# Recognition of a Sphingobacterium polyketide cyclase family protein by a minibinder

A phenylalanine marked the site, its ring offering a nonpolar surface on strands that also carried lysine, arginine and glutamate. The target was a polyketide cyclase / dehydrase and lipid transport protein from Sphingobacterium psychroaquaticum, possibly a single domain of it, and the binder had 77 residues.

Target: MLLLLSQQESYAQMAAAKKVNWDVEHKVSLNATSGYVWNIIKDDKLSTKASNGFVKSITIDDATMPIDRTVYFADGTKRGERVTQMEDQHKLMVIHVAKESLDPGIDDLEIAIFNQANDADTVTELTWRILIKGDKEAKEKAKAKILTELKQYELGIQKMVPSKSIPAMRMQ

Starting binder: MFRFTKEFKKQVRAFLKEYGVPSKGFDKLYFGDDDDEDIVVTSEEFYDLQQSLIQLLEKKLGNAYDLVRRFLRQFLQ

A model of the two together, with the target as the first chain:
């Protein structure tokens, strides 16, 4: 009986919470309101511009949450996606790659997109965080692929934001 | 911005207790020392809490994604 209680305490300690370690984190600062950036992120019709042409189109297969959609890439490939969270008030989107679109050795690929404005809502930090479950080698390949895609989104979205101004006072 | 109120902290602890998971380590990571003070967090910090809950409960339940989402959705507008 006493040994069982000690084992139960050990199991409880083993269940302790831990911080999540992201596989990929990509951030970009944009001279735009968080609402402007969010509208780019959530609008499937803007995906070609937003991805710098990396994405050809997105079709919505089921628009009710969780949203099922298909991303068609410029290289002719496609990826099924399920949008599991779309929080307008908090400008948060969470996407899971559909099971049939996962690369061999990958069990799950989750993309979280965050929009955080400064207090004045004049600069927005757009953040992607990626969690990947799978074999070590498969995860490294998937990281490289997704980072390539995110860099194109950074370029595309930067082009959609008004040009940044350099403060003139520093030139005096 | 999300707010971890006293009520939210209480309900998270009750949720963990319902599934036999101690909350002390979780409290240390997310809720600080003073239950009466609200903690304002970014969407990134809220999402990290969500994923931590999922990982913690997966050890007991296998797949906890839908369960945690249903619980947390009640605190979102």

All structures, and all gains or losses in binding, were computed rather than measured. Each mutant was made from the baseline, the best binder up to that point, and compared with it.

## The third helix and its flanks

In simulations, the E44M, Q50K, R69Y mutant was predicted to bind less favorably than the baseline. No reliable pose emerged. Binder Glu44 had formed salt bridges with target Lys27 and Arg129, Gln50 had hydrogen-bonded to target Gln85, and Arg69 had paired with target Glu87. The mutations removed the charges behind those ion pairs, but no single change could be blamed.

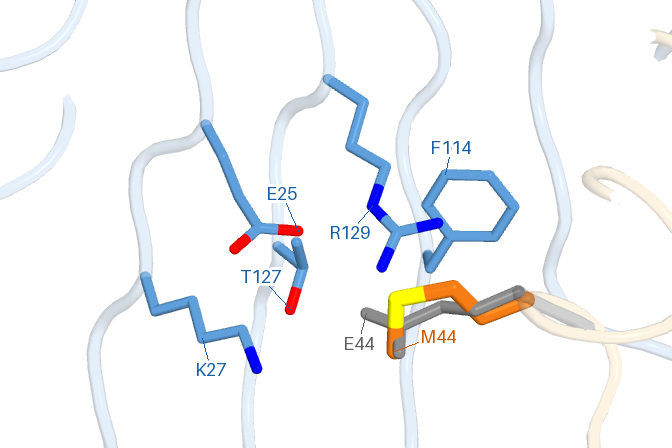
E44M near target Lys27, Phe114, Thr127 and Arg129, with the old side chain gray, the new one orange and target residues blue. Throughout, dashed lines are the polar contacts of just the one model drawn; the text goes by what most predictions agree on, which may be fewer bonds.

Y47K was evaluated next, and the predicted result was a far looser binder. Tyr47, on the third helix, had lain against target Trp22, Val94, Ala112 and Phe114 while hydrogen-bonding to Glu110. The lysine could not be placed with confidence, but a flexible, charged chain was presumably a poor substitute for a ring on this largely nonpolar patch.

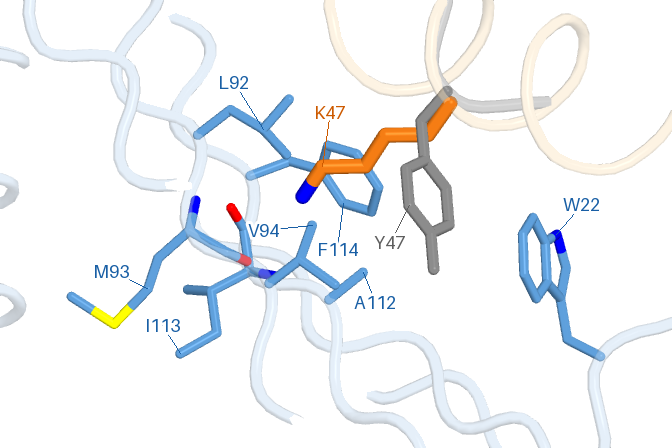
Y47K, laid onto the earlier pose, near target Trp22, Leu92, Val94, Ala112 and Phe114.

Per the model, L29Y with K59I probably lowered affinity. Leu29, on the second helix, had rested on the target loop from Ala17 to Lys19, and Lys59 had sat near the like charge of target Lys18. Any relief of that repulsion was evidently insufficient. Tyrosine may have fitted the loop poorly, though the uncertain pose left this open.

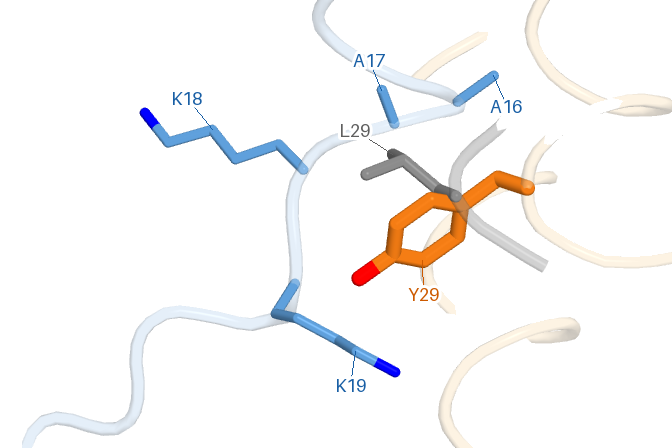
L29Y beside target Ala16, Ala17, Lys18 and Lys19.

The T42D, Q51H and K59Y mutations together left predicted affinity about the same. Binder Asp42 packed against target Gln116, which threonine had only grazed. His51 kept the glutamine's contact with target Val20 and hydrogen bond to Glu110, but lost Leu131. Tyr59 exchanged the repulsion from target Lys18 for packing on Tyr11, and binder Glu45 gained a salt bridge to target Lys19. With no net benefit, the baseline stood.

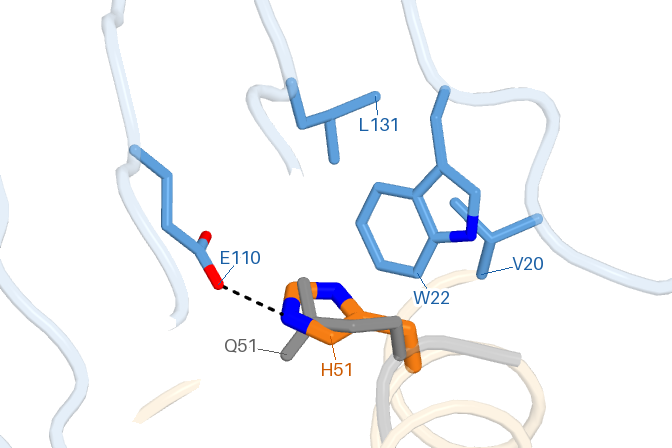
Q51H near target Val20, Trp22, Glu110 and Leu131.

The P22D, E44R mutant was computed to bind less favorably than the baseline, and its pose was unresolved. Binder Pro22, in a loop, had scarcely reached target Ala12. Arginine at 44 would have brought a positive charge toward target Lys27 and Arg129, the glutamate's former partners, making repulsion a plausible cause.

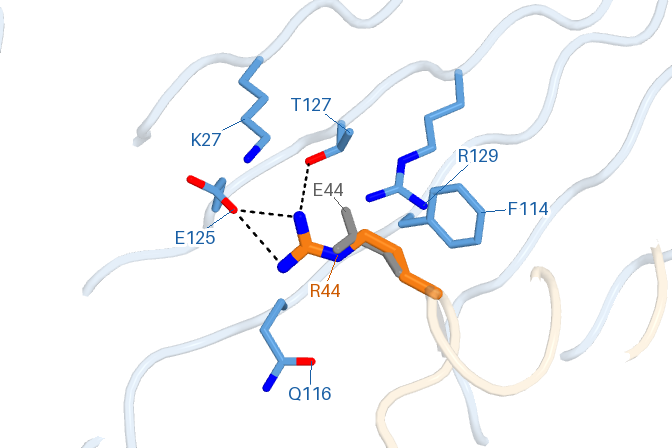
E44R near target Lys27, Phe114, Glu125, Thr127 and Arg129.

Combining Q51F, R69I and L76F gave a binder modelled as looser than the baseline. Again there was no dependable pose. Phenylalanine could not reproduce the hydrogen bond from Gln51 to target Glu110, nor isoleucine the salt bridge from Arg69 to target Glu87, and either loss may have mattered. Binder Leu76 had only brushed target Glu87 and His90.

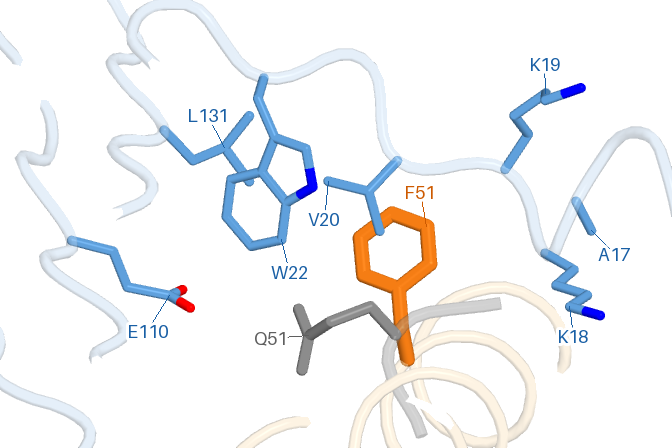
Q51F near target Val20, Trp22, Glu110 and Leu131.

## The strands around target Phe114

According to the model, F2Y, S43N and E44M together probably raised affinity. Binder Tyr2 lay on target His90 as phenylalanine had. Ser43 had made only marginal contact, whereas the longer Asn43 hydrogen-bonded to the target backbone at His90, Lys91 and Asn115, bonded to Gln116 and packed on Phe114. Met44 gave up the salt bridges but lay across target Phe114, Gln116, Thr127 and Arg129. Binder Asp48 also gained a hydrogen bond to the backbone of target Val20.

The asparagine's amide, both donor and acceptor, seemed well matched to this polar spot. Because E44M had also appeared in a less favorable mutant, its own contribution remained uncertain. All three mutations entered the baseline.

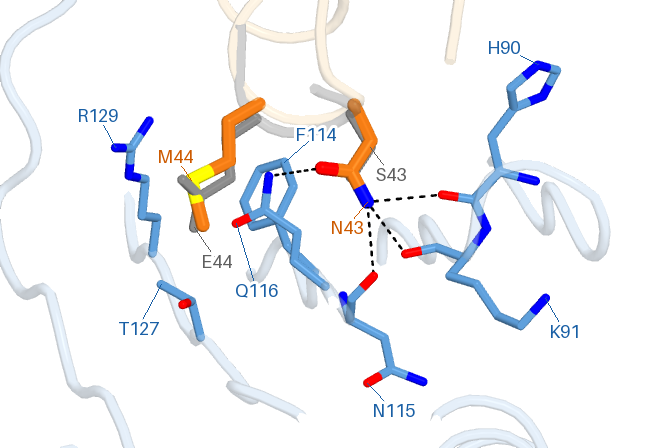
E44M and S43N among target His90, Lys91, Phe114, Asn115, Gln116, Thr127 and Arg129.

The Y47W mutation boosted predicted affinity. Tryptophan kept the tyrosine's hydrogen bond to target Glu110 and its packing on Ala112 and Phe114, while trading Trp22, Leu92 and Val94 for Val20, Arg129 and Leu131. The broader ring probably covered the patch better without giving up a hydrogen-bond donor. Trp47 was carried forward.

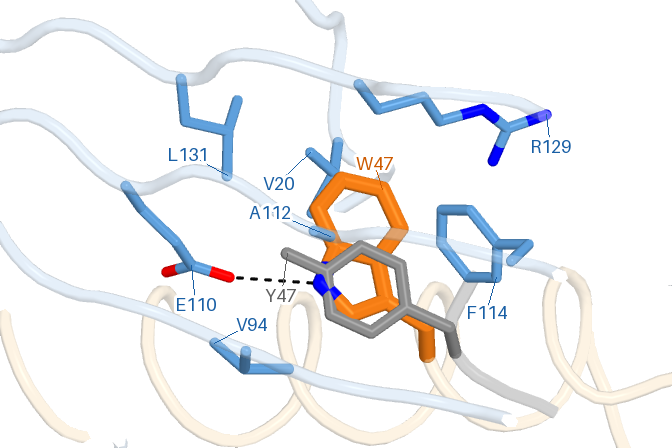
Y47W among target Val20, Glu110, Ala112, Phe114, Arg129 and Leu131.

## The binder's termini and the rim of the site

In the simulated complex, the F4Y, Q77L mutant was predicted to bind more favorably than the baseline. Neither ring at binder position 4 held a steady contact with the target, and Leu77 merely grazed target His90, which glutamine had not steadily reached. The contacts did not explain the gain. Both mutations were retained.

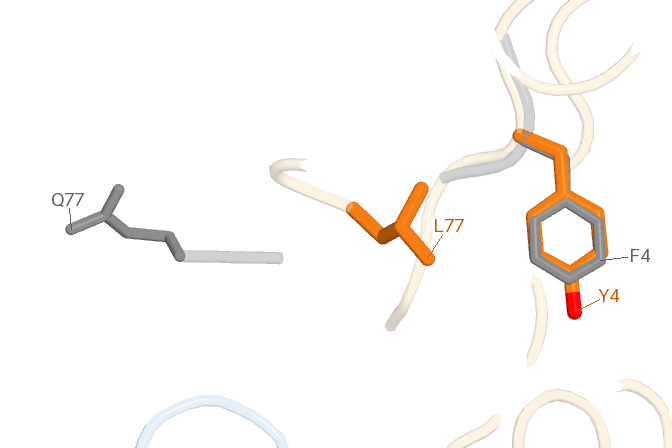
Q77L and F4Y, with the old binder laid onto the new pose and no target residue close enough to be drawn.

With Y2T, Q51F and K60I, the binder was predicted to be far looser. Thr2 largely lost the ring's contact with target His90. Phe51 only skimmed target Val20 and Glu110, forfeiting the glutamine's hydrogen bond and its packing on Leu131. Binder Met1 and Asn43 lost their bonds to target His90 and Lys91, respectively. New contacts, including one from Ile60 to target Met14, did not compensate. As in the earlier Q51F mutant, the lack of a polar partner for Glu110 may have contributed.

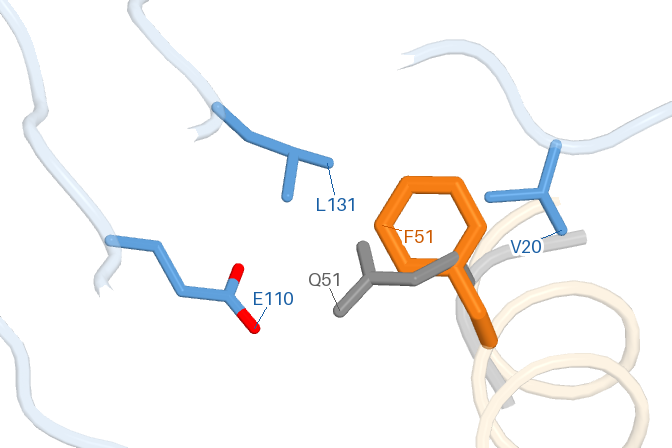
Q51F beside target Val20, Glu110 and Leu131.

The model indicated that Y2H, L29D and F46L probably lowered affinity sharply. Binder His2 still packed on target His90, but Asp29 abandoned the leucine's packing on target Ala17 and Lys18, and Leu46 lost the phenylalanine's contact with target Leu92. Asn43, though unchanged, lost its bonds to target Lys91, Asn115 and Gln116, suggesting that its position depended on the surrounding packing.

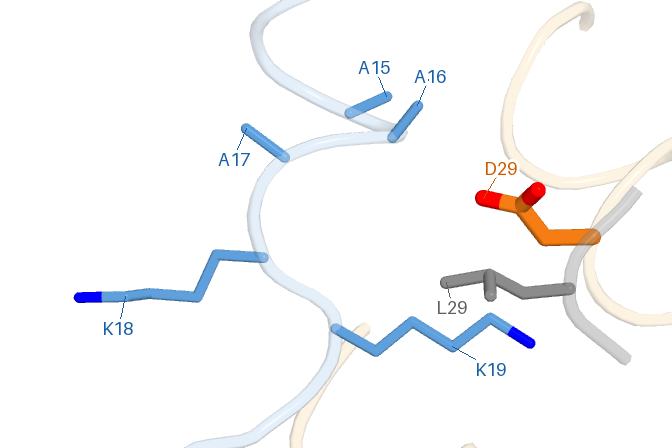
L29D beside the target segment from Ala15 to Lys19.

The Y2W and L56A mutations compromised computed affinity. Binder Trp2 reached target Glu87 as well as His90, but Ala56 no longer met target Ala17. Binder Ser52 and Gln55 gained contacts with the target loop, while Phe46 left target Leu92 and Trp47 left Val20 and Leu131. Changes at the rim thus appeared to disturb the center.

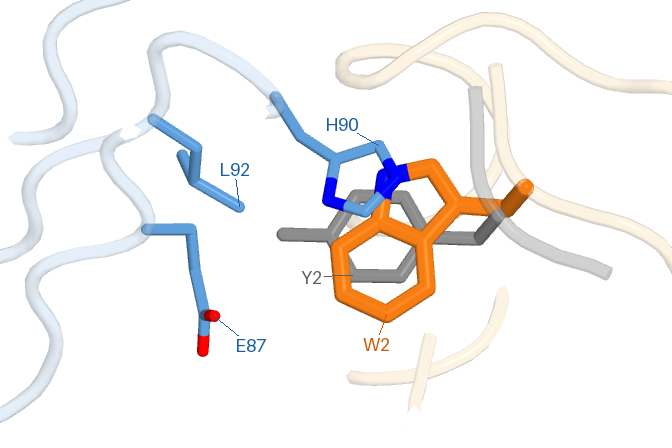
Y2W near target Glu87, His90 and Leu92.

## Along the third and fourth helices

In simulations, the N43S, M44L, Y65F mutant was predicted to bind far less favorably. Ser43 packed on target Leu92 but made none of the asparagine's hydrogen bonds. The branched Leu44 kept target Phe114 and Arg129 but missed Gln116 and Thr127. On the fourth helix, Phe65 still packed on target Thr84 and His96 but lacked the hydroxyl that had bonded to them. These conservative-looking changes each removed interactions, and their costs could not be separated.

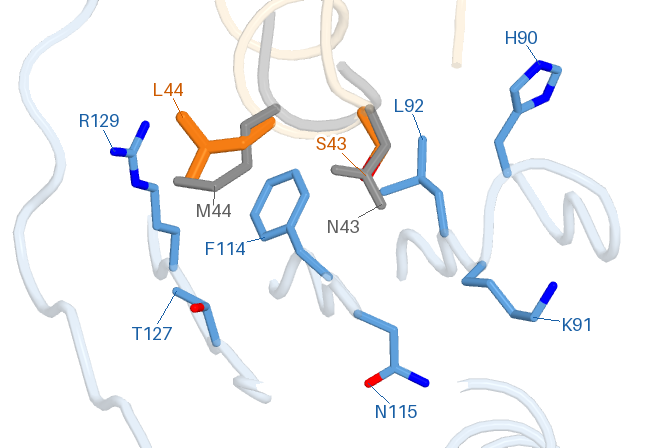
N43S and M44L near target His90, Lys91, Leu92, Phe114, Asn115, Thr127 and Arg129.

When M44E, W47Y and L61M were evaluated, the modelled binder was much looser. Glu44 recovered its salt bridges to target Lys27 and Arg129 but also lay near the like charges of target Glu25 and Glu125. Tyr47 returned to target Trp22 and Val94, giving up Val20, Arg129 and Leu131, and binder Asn43 lost much of its hydrogen bonding. Neither residue at 61 made steady contact. Undoing Y47W probably explained part of the loss, and the mixed charges around position 44 may have suited a neutral chain better.

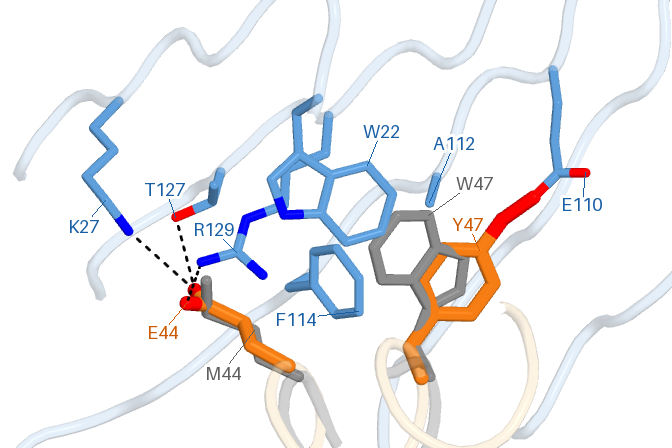
W47Y and M44E near target Trp22, Lys27, Glu110, Phe114 and Arg129.

Per the model, L29Y, L56S and E58R probably reduced affinity greatly. Binder Tyr29 and Ser56 both lost the leucines' packing on target Ala17, and Tyr29 only brushed Lys18. Arg58 faced target Lys133 with a like charge where glutamate had formed a salt bridge. The pose shifted, plausibly through both lost packing and repulsion.

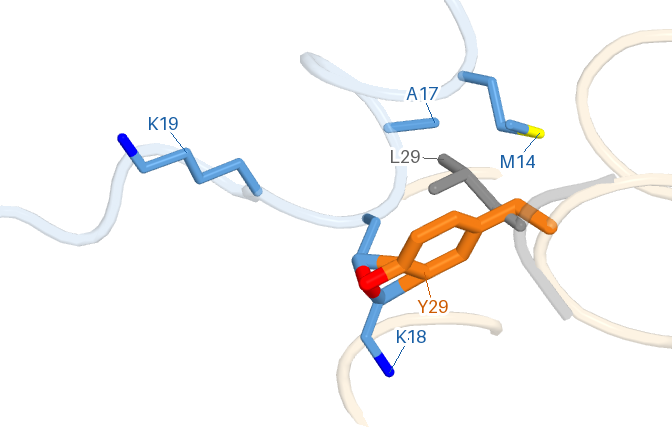
L29Y near target Met14, Ala17, Lys18 and Lys19.

## What the site favored

The best binder carried F2Y, F4Y, S43N, E44M, Y47W and Q77L. It was predicted to bind far better than the starting design, with a confidently modelled interface.

Best binder: MYRYTKEFKKQVRAFLKEYGVPSKGFDKLYFGDDDDEDIVVTNMEFWDLQQSLIQLLEKKLGNAYDLVRRFLRQFLL

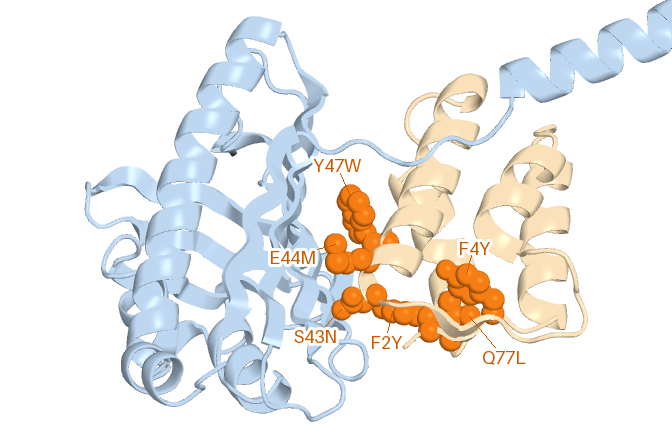
The whole complex, with the target pale blue, the binder pale orange and side chains that differ from the start as orange spheres.

The predictions favored an interface centered on the binder's third helix. The clearest preference, tested by single mutations, was at position 47, where a broad aromatic ring with a hydrogen-bond donor covered target Phe114 and bonded to Glu110. Evidence from combined mutations pointed to asparagine at 43 for the target backbone, methionine at 44 for the strand surface, phenylalanine at 46 for target Leu92, and a polar donor such as glutamine at 51 for target Glu110.

At the rim, the favored binder had an aromatic ring at 2 against target His90, leucines at 29 and 56 against target Ala17, and tyrosine at 65 bonded to target Thr84 and His96. Gln50, Glu58 and Arg69 complemented target Gln85, Lys133 and Glu87, respectively. The predictions disfavored lysine at 47 and, less directly, positive charge at 44 or 58, phenylalanine at 51, and short or polar replacements for the leucines on the target loop.